The target was a four helix bundle protein from Candidatus Uhrbacteria.

Target sequence: MFVEPYKNLLVWQKANELRRMIFQLTQPLEKNHRRLASQMQAAARSVPQNIAEAYKKGQLGTLIQATKVSGGSLEELLEDLEDCQEDGIIDPEKCAAALKNGRNTKYFIDRYLVGLIKKQASGTWKSRWNPK

Starting nanobody (VHH) sequence: QVQLVESGGGLVQAGGSLRLSCTASGRTDSIPTMAWFRQAPGKERDRVSAIRLDSSRTWYHDSVKGRFTISRDNAKNTVYLQMNSLKPEDTAVYYCAASPIRLWYEDDLYAYWGQGTQVTVSS

Folding the sequences together gives this model.
């Protein structure tokens, strides 16, 4: 069965898992914290989406920039989760699990970004869509 | 329990700068969040910027990003809004507000408000 190539990236898989978790986590917030829920859902969606879109284009510079943007969206999401934890508006166990998943996703984003930057510096990048 | 006093408003030409100050008094040790709001004539009050007093986290409305900077001096219980590259559409009464919770997205959760300071930007 064909699977889009970016779906084999661990960084994308971790980011997408986080996105699904945040969607479920924010459902109880829709009544009394509507703007927060919308903000968190948008940030969570952006993390895997920016990587996926840039990866499909096959250009290293574009992918580096998109990965940085994903990192920024993740940082914003992590800050909102920490505030939710401190303000006590999300179930404590679910919030702690989301924070753990989010920090793990940050580890994969940072590792992926460092690897891309090393390839750029060394000139070893081979585009899947522009190998020649 | 918490009183907020704004200062620094005034008249300035487009492209100019102003710095607003908000000094808090009373039970300020229980206030994690402060924000600036503005209300132009005939419009709803909008949140412009917010700052967490126990960390470095800040938030800006898209219409002011890159032009406005919120900052704090916790020793003086004061929050500042540095407004650069001012435009006529920035004309409004600016209000300082404080919230007993960390999250700043819900405007109706700001419990304490200043009297406001007028900012007028002429073209």
């Amino acid at each position: 069965m064909f699977v889009e190539p970016y779906k084999n990236l661990l960084v994308w898989q971790k980011a997408n898992e986080l996105r699904r978790m945040i969607f479920q986590l924010t459902q109880p917030l829709e009544k009394n914290h509507r703007r927060l829920a919308s903000q968190m859902q948008a940030a969570a969606r952006s993390v895997p989406q920016n990587i996926a879109e840039a990866y499909k284009k096959g250009q290293l510079g574009t992918l580096i920039q998109a990965t940085k943007v994903s990192g920024g969206s993740l940082e914003e999401l992590l800050e909102d989760l920490e505030d939710c934890q401190e303000d006590g508006i999300i179930d404590p166990e679910k919030c702690a699990a989301a924070l753990k998943n989010g920090r793990n996703t940050k580890y994969f984003i940072d590792r992926y970004l460092v690897g891309l930057i090393k390839k750029q510096a060394s000139g070893t990048w081979k585009s899947r869509w522009n190998p020649k | 329990q918490v009183q907020l006093v704004e200062s620094g408003g005034g008249l300035v030409q487009a492209g100019g700068s102003l710095r607003l100050s908000c000094t808090a008094s009373g039970r300020t040790d229980s206030i994690p969040t402060m924000a600036w709001f503005r209300q132009a004539p005939g419009k709803e009050r909008d949140r412009v910027s917010a700052i967490r007093l126990d960390s470095s986290r800040t938030w800006y409305h898209d219409s002011v990003k890159g032009r406005f900077t919120i900052s704090r001096d916790n020793a003086k219980n004061t929050v500042y809004l540095q407004m650069n590259s001012l435009k006529p559409e920035d004309t409004a009464v600016y209000y300082c507000a404080a919230s007993p919770i960390r999250l700043w997205y819900e405007d109706d959760l700001y419990a304490y408000w200043g009297q406001g300071t007028q900012v007028t930007v002429s073209s």

Every structure and every effect on binding described here was computed, reflecting a model's judgment of the interface rather than a measurement.

The first candidate put threonine in place of Ile101, in the binder's CDR3 (residues are numbered sequentially along each chain), and was predicted to be harmful. Isoleucine had only grazed the target's Asp87, yet with the smaller, more polar threonine the binder could not be placed reliably. The loss of hydrocarbon surface may have mattered, though so faint a contact explained little. The starting design was kept.

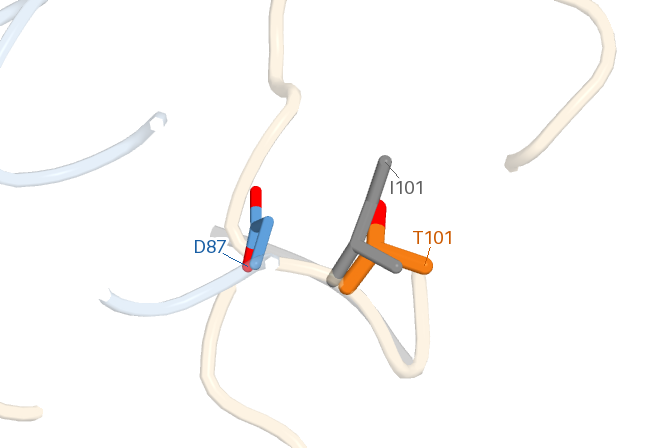
Threonine (orange) in place of the binder's Ile101 (gray), laid onto the earlier design's pose, with the target's Asp87 (blue). Throughout, dashed lines are the polar contacts of just the one model drawn; the text follows the consensus of the predictions, so the two can differ.

Leucine in place of Ile101 was predicted to be helpful. Where isoleucine had hardly reached the target's Asp87, leucine rested against it. The two side chains are the same size, but leucine branches one carbon farther from the backbone, which probably brought its bulk closer to the target. This candidate became the best design so far.

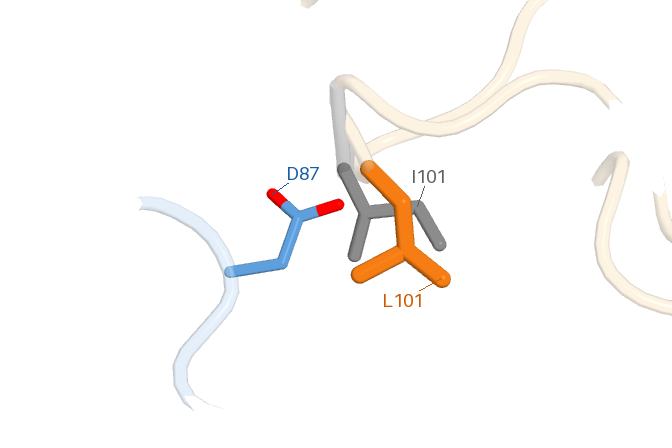
Leucine in place of the binder's Ile101, with the target's Asp87.

Next came arginine in place of the new Leu101, a mutation predicted to be very harmful. Leucine's fit against the target's Asp87 gave way to an uncertain binding mode. A positive charge beside an aspartate can look attractive, but this spot seemed better suited to a compact nonpolar group, and leucine stayed.

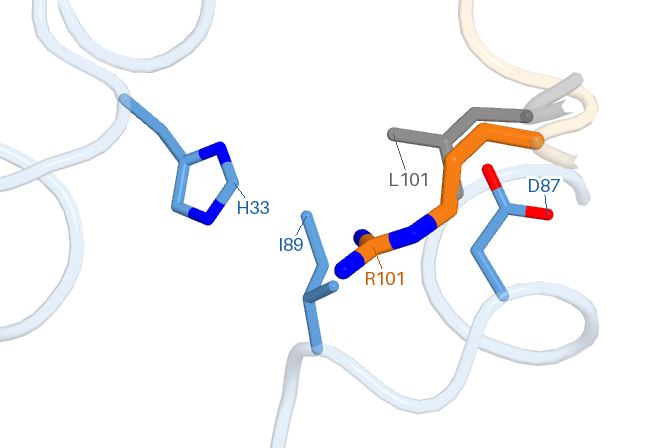
Arginine in place of the binder's Leu101, with the target's His33, Asp87 and Ile89.

In CDR2, glutamine in place of Arg57 was predicted to do serious harm. The arginine had lain along the target's Glu79, hydrogen bonded to that residue's backbone and formed a salt bridge with the target's Asp83. No dependable complex emerged with glutamine, which can donate hydrogen bonds but presumably lacked the reach and charge to span these acidic residues.

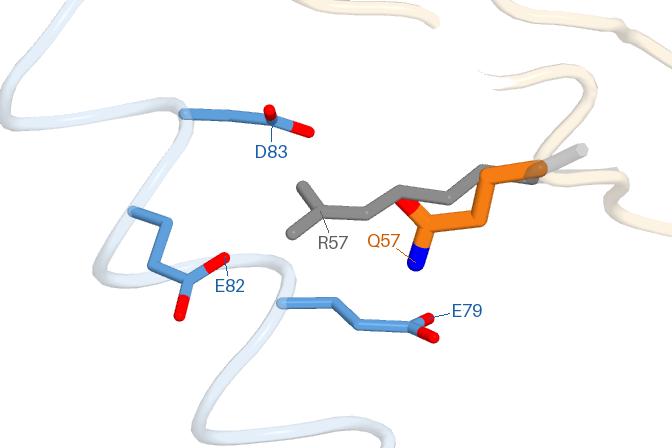
Glutamine in place of the binder's Arg57, overlaid on the earlier pose, with the target's Glu79, Glu82 and Asp83.

A candidate with tyrosine in place of Leu101 came out as strongly harmful in the prediction. Leucine had nestled against the target's Asp87, whereas the tyrosine variant had no well-defined position on the target. The rigid ring may have been too bulky. Together, the mutations at this position suggested a preference for a medium-sized aliphatic side chain.

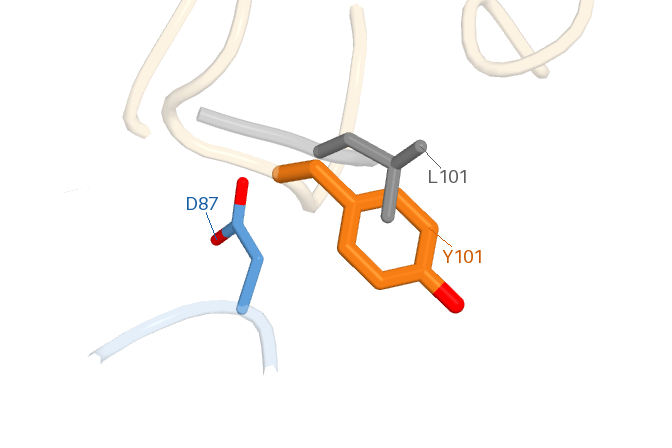
Tyrosine in place of the binder's Leu101, with the target's Asp87.

Phenylalanine in place of Arg57 was predicted to be highly harmful. An aromatic ring offers plenty of surface, but it could supply neither arginine's hydrogen bond to the backbone of the target's Glu79 nor its salt bridge to Asp83, and the modelled complex became unreliable. Bulk alone was apparently no substitute for a long, positive side chain, so Arg57 was retained.

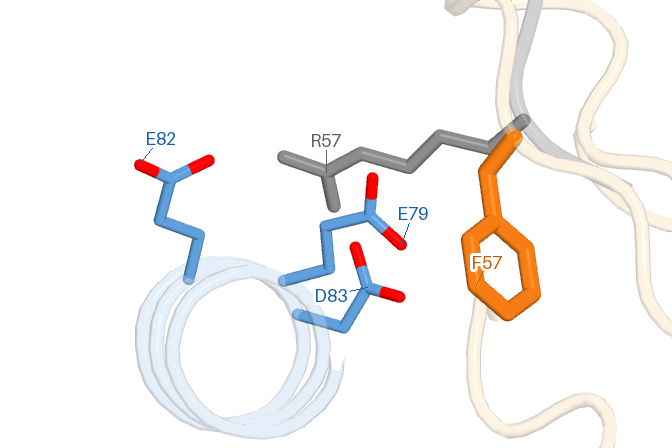
Phenylalanine in place of the binder's Arg57, overlaid on the earlier pose, with the target's Glu79, Glu82 and Asp83.

With alanine in place of Asp107, in CDR3, the predicted effect was very harmful. Aspartate had formed a salt bridge with the target's Arg35, and once it was trimmed to a methyl group the binder's placement was in doubt. The acid may also have eased repulsion between that target arginine and the binder's nearby framework residue Arg47. The mutation was discarded.

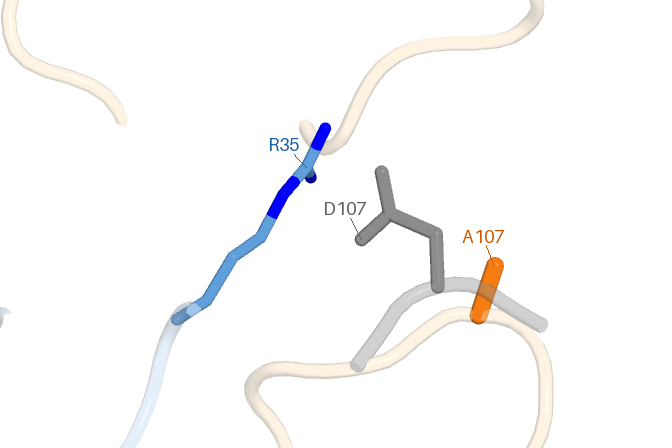
Alanine in place of the binder's Asp107, with the target's Arg35.

Lysine in place of Arg52, in CDR2, was predicted to help. Arginine had made a salt bridge with the target's Asp83, and lysine preserved it while also settling against the same residue. Its slimmer tip probably fitted this spot better than arginine's broad guanidinium group. Lys52 joined Leu101 in the best design so far.

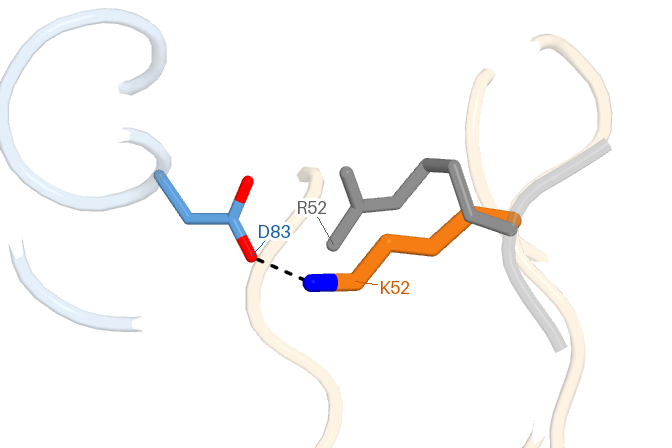
Lysine in place of the binder's Arg52, with the target's Asp83.

Serine was then tried in place of Lys52 and was predicted to be severely harmful. Short and neutral, it could not reproduce lysine's salt bridge or close contact with the target's Asp83, and no trustworthy arrangement of the two proteins was found. The position appeared to need a positive charge on a long side chain, and lysine was kept.

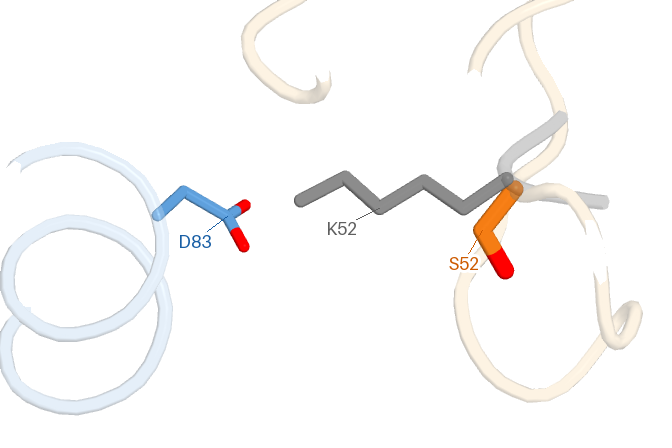
Serine in place of the binder's Lys52, with the target's Asp83.

Back in CDR3, the prediction for serine in place of Tyr105 was one of major harm. Tyrosine had pressed against the target's Arg35, Leu36, Gln39 and Asp80 and hydrogen bonded to Asp80, linking both helical stretches of the site. The serine variant could not be positioned with any certainty. Although serine also has a hydroxyl, it likely could neither fill that space nor reach the aspartate.

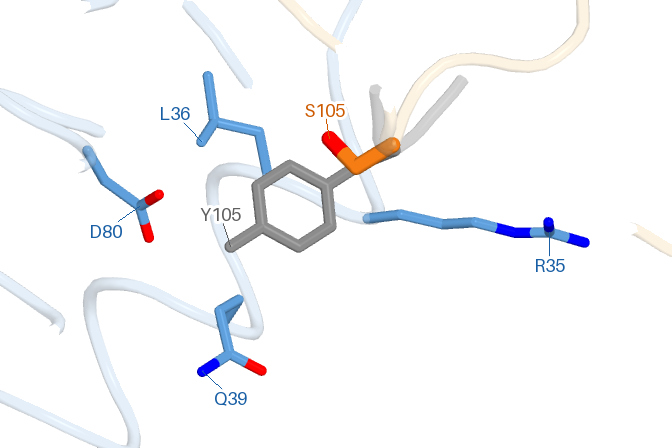
Serine in place of the binder's Tyr105, overlaid on the earlier pose, with the target's Arg35, Leu36, Gln39 and Asp80.

Aspartate in place of Leu109, also in CDR3, was predicted to be very harmful. Leucine had merely brushed the target's Asn32 and His33, so lost contacts hardly explained why the complex became uncertain. One possibility was that another acid so near the binder's Glu106, Asp107 and Asp108 disturbed the loop. The best design so far was unchanged.

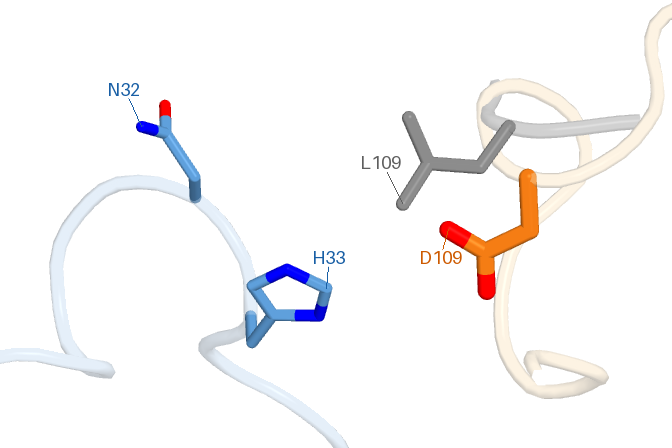
Aspartate in place of the binder's Leu109, overlaid on the earlier pose, with the target's Asn32 and His33.

Another candidate carried aspartate in place of Leu103, a CDR3 mutation predicted to be greatly harmful. Leucine had sat among the target's Leu36, Asp83, Cys84, Asp87 and Ile89, with its backbone hydrogen bonded to Asp87. Aspartate yielded no credible binding mode. A carboxylate there would probably lose its surrounding water in a partly nonpolar pocket while also facing the target's own negative charges.

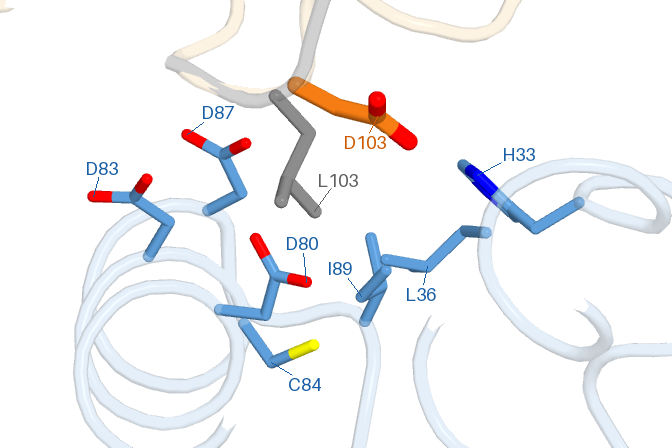
Aspartate in place of the binder's Leu103, overlaid on the earlier pose, with target residues including Leu36, Asp83, Cys84, Asp87 and Ile89.

Substantial harm was predicted for serine in place of Glu106. This CDR3 glutamate had leaned on the target's His33 and Arg35 and hydrogen bonded to the backbone of Arg34, Arg35 and Leu36. Those residues begin a helix, where exposed backbone NH groups typically welcome a negative charge. Serine was presumably too short to cap the helix, and it left the binder's position unresolved.

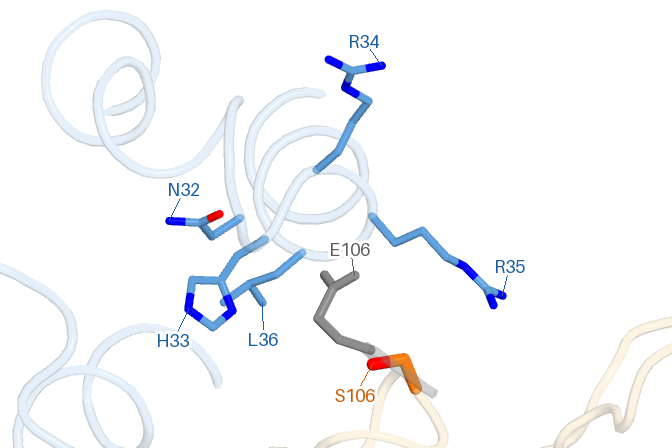
Serine in place of the binder's Glu106, with the target's Asn32, His33, Arg34, Arg35 and Leu36.

Tyrosine in place of Arg102, in CDR3, was predicted to be strongly harmful. Arginine had stretched across the target's Asp83, Glu86 and Asp87, making a salt bridge to Asp83 and a hydrogen bond from its own backbone to Asp87. With tyrosine there was no convincing complex, most likely because a neutral ring could not complement this acidic patch. Arg102 remained.

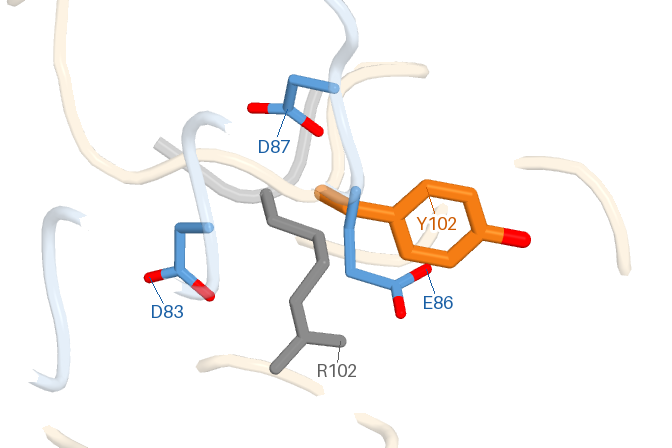
Tyrosine in place of the binder's Arg102, overlaid on the earlier pose, with the target's Asp83, Glu86 and Asp87.

Putting tyrosine in place of Leu103 was predicted to be highly harmful. Tyrosine still touched the target's Leu36, and it lay against His33 and hydrogen bonded to it. However, leucine's contacts with the target's Asp83, Cys84, Asp87 and Ile89 were gone, as was the backbone hydrogen bond to Asp87. The ring seemed too large for the pocket, and its new contacts evidently did not repay the loss.

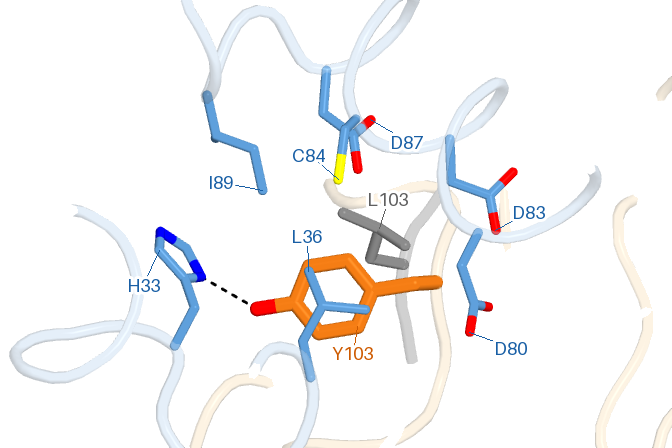
Tyrosine in place of the binder's Leu103, with target residues including His33, Leu36, Asp83, Cys84, Asp87 and Ile89.

Glutamate in place of Asp107 was harmful, according to the prediction. The charge was the same, but aspartate's salt bridge with the target's Arg35 disappeared and glutamate found no consistent partner. Elsewhere, the binder's Arg102 gained a salt bridge with the target's Glu86 and no longer rested on Asp87. The extra methylene may have carried the carboxylate out of position, and Asp107 was kept.

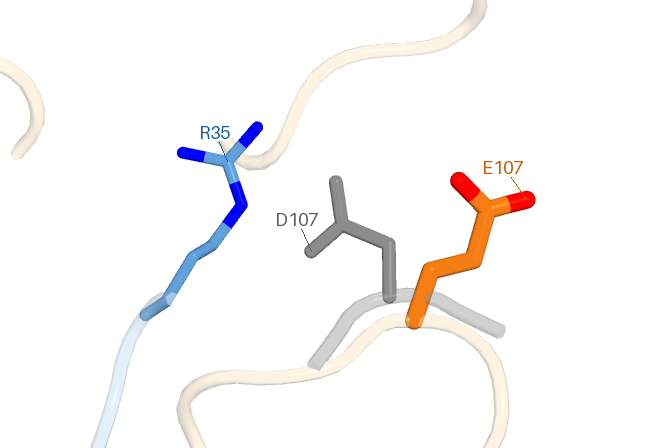
Glutamate in place of the binder's Asp107, with the target's Arg35.

For tyrosine in place of Leu109, the predicted effect was helpful. Leucine had only skimmed the target's Asn32 and His33, whereas tyrosine lay against His33 and hydrogen bonded to it. The target's Arg35 also changed partners, gaining a salt bridge with the binder's Glu106, losing the one with Asp107 and no longer sitting close to the binder's positively charged Arg47. Both the new histidine contact and this rearrangement may have contributed. Tyr109 was carried into the best design so far.

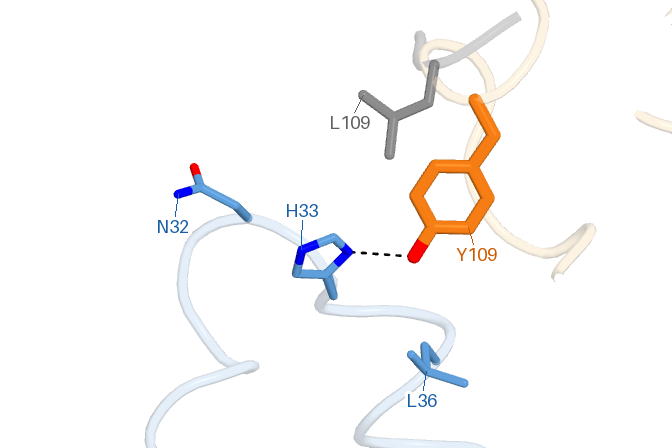
Tyrosine in place of the binder's Leu109, with the target's Asn32, His33 and Leu36.

Aspartate in place of Glu106 was predicted to be very harmful. It still contacted the target's His33 and Arg35 and hydrogen bonded to the backbone of Arg35 and Leu36, but it lost the bond to Arg34's backbone and the salt bridge with Arg35. Being one carbon shorter apparently kept it from engaging the start of the helix fully, so glutamate stayed.

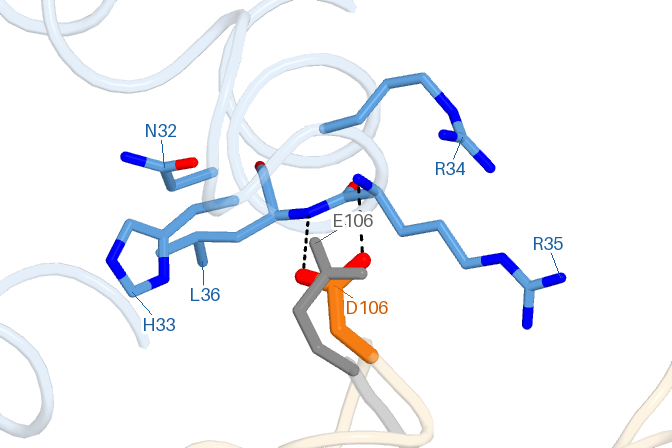
Aspartate in place of the binder's Glu106, with the target's Asn32, His33, Arg34, Arg35 and Leu36.

The best design overall combined lysine in place of Arg52, leucine in place of Ile101 and tyrosine in place of Leu109. It was predicted to be far better than the starting nanobody, and its interface was modelled with confidence.

Final sequence: QVQLVESGGGLVQAGGSLRLSCTASGRTDSIPTMAWFRQAPGKERDRVSAIKLDSSRTWYHDSVKGRFTISRDNAKNTVYLQMNSLKPEDTAVYYCAASPLRLWYEDDYYAYWGQGTQVTVSS

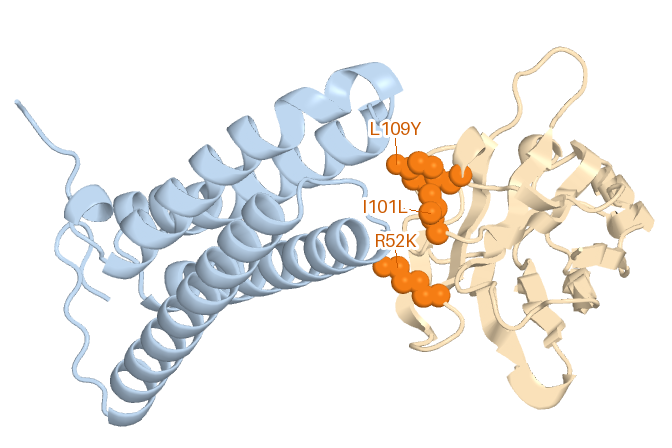
The whole final complex, with the target in pale blue, the binder in pale orange and the binder's Lys52, Leu101 and Tyr109 side chains as orange spheres.

Against this target, the predictions favored long, positive side chains facing the acidic helix. In the final design, the binder's Lys52 paired with the target's Asp83, Arg57 with Glu79, and Arg102 with Asp83 and Glu86. Beside them, the predictions favored leucine at binder position 101, against the target's Asp87, and at 103, in the pocket lined by the target's Leu36, Cys84 and Ile89. Tyrosine suited binder position 105, where it spanned the helices and bonded to the target's Asp80, and 109, where it met the target's His33. Glutamate was preferred at 106, with the length to cap the target helix at Arg34 to Leu36. Aspartate was preferred at 107, although it was tested only before its salt bridge was lost.

The predictions argued against neutral residues at binder positions 52, 57 and 102, against polar, charged or aromatic ones at 101 and 103, against shortening 105 or 106, and against an acid at 109. Even swaps that preserved charge could be costly when they altered reach, so the favored side chains matched the target in length and shape as well as in chemistry.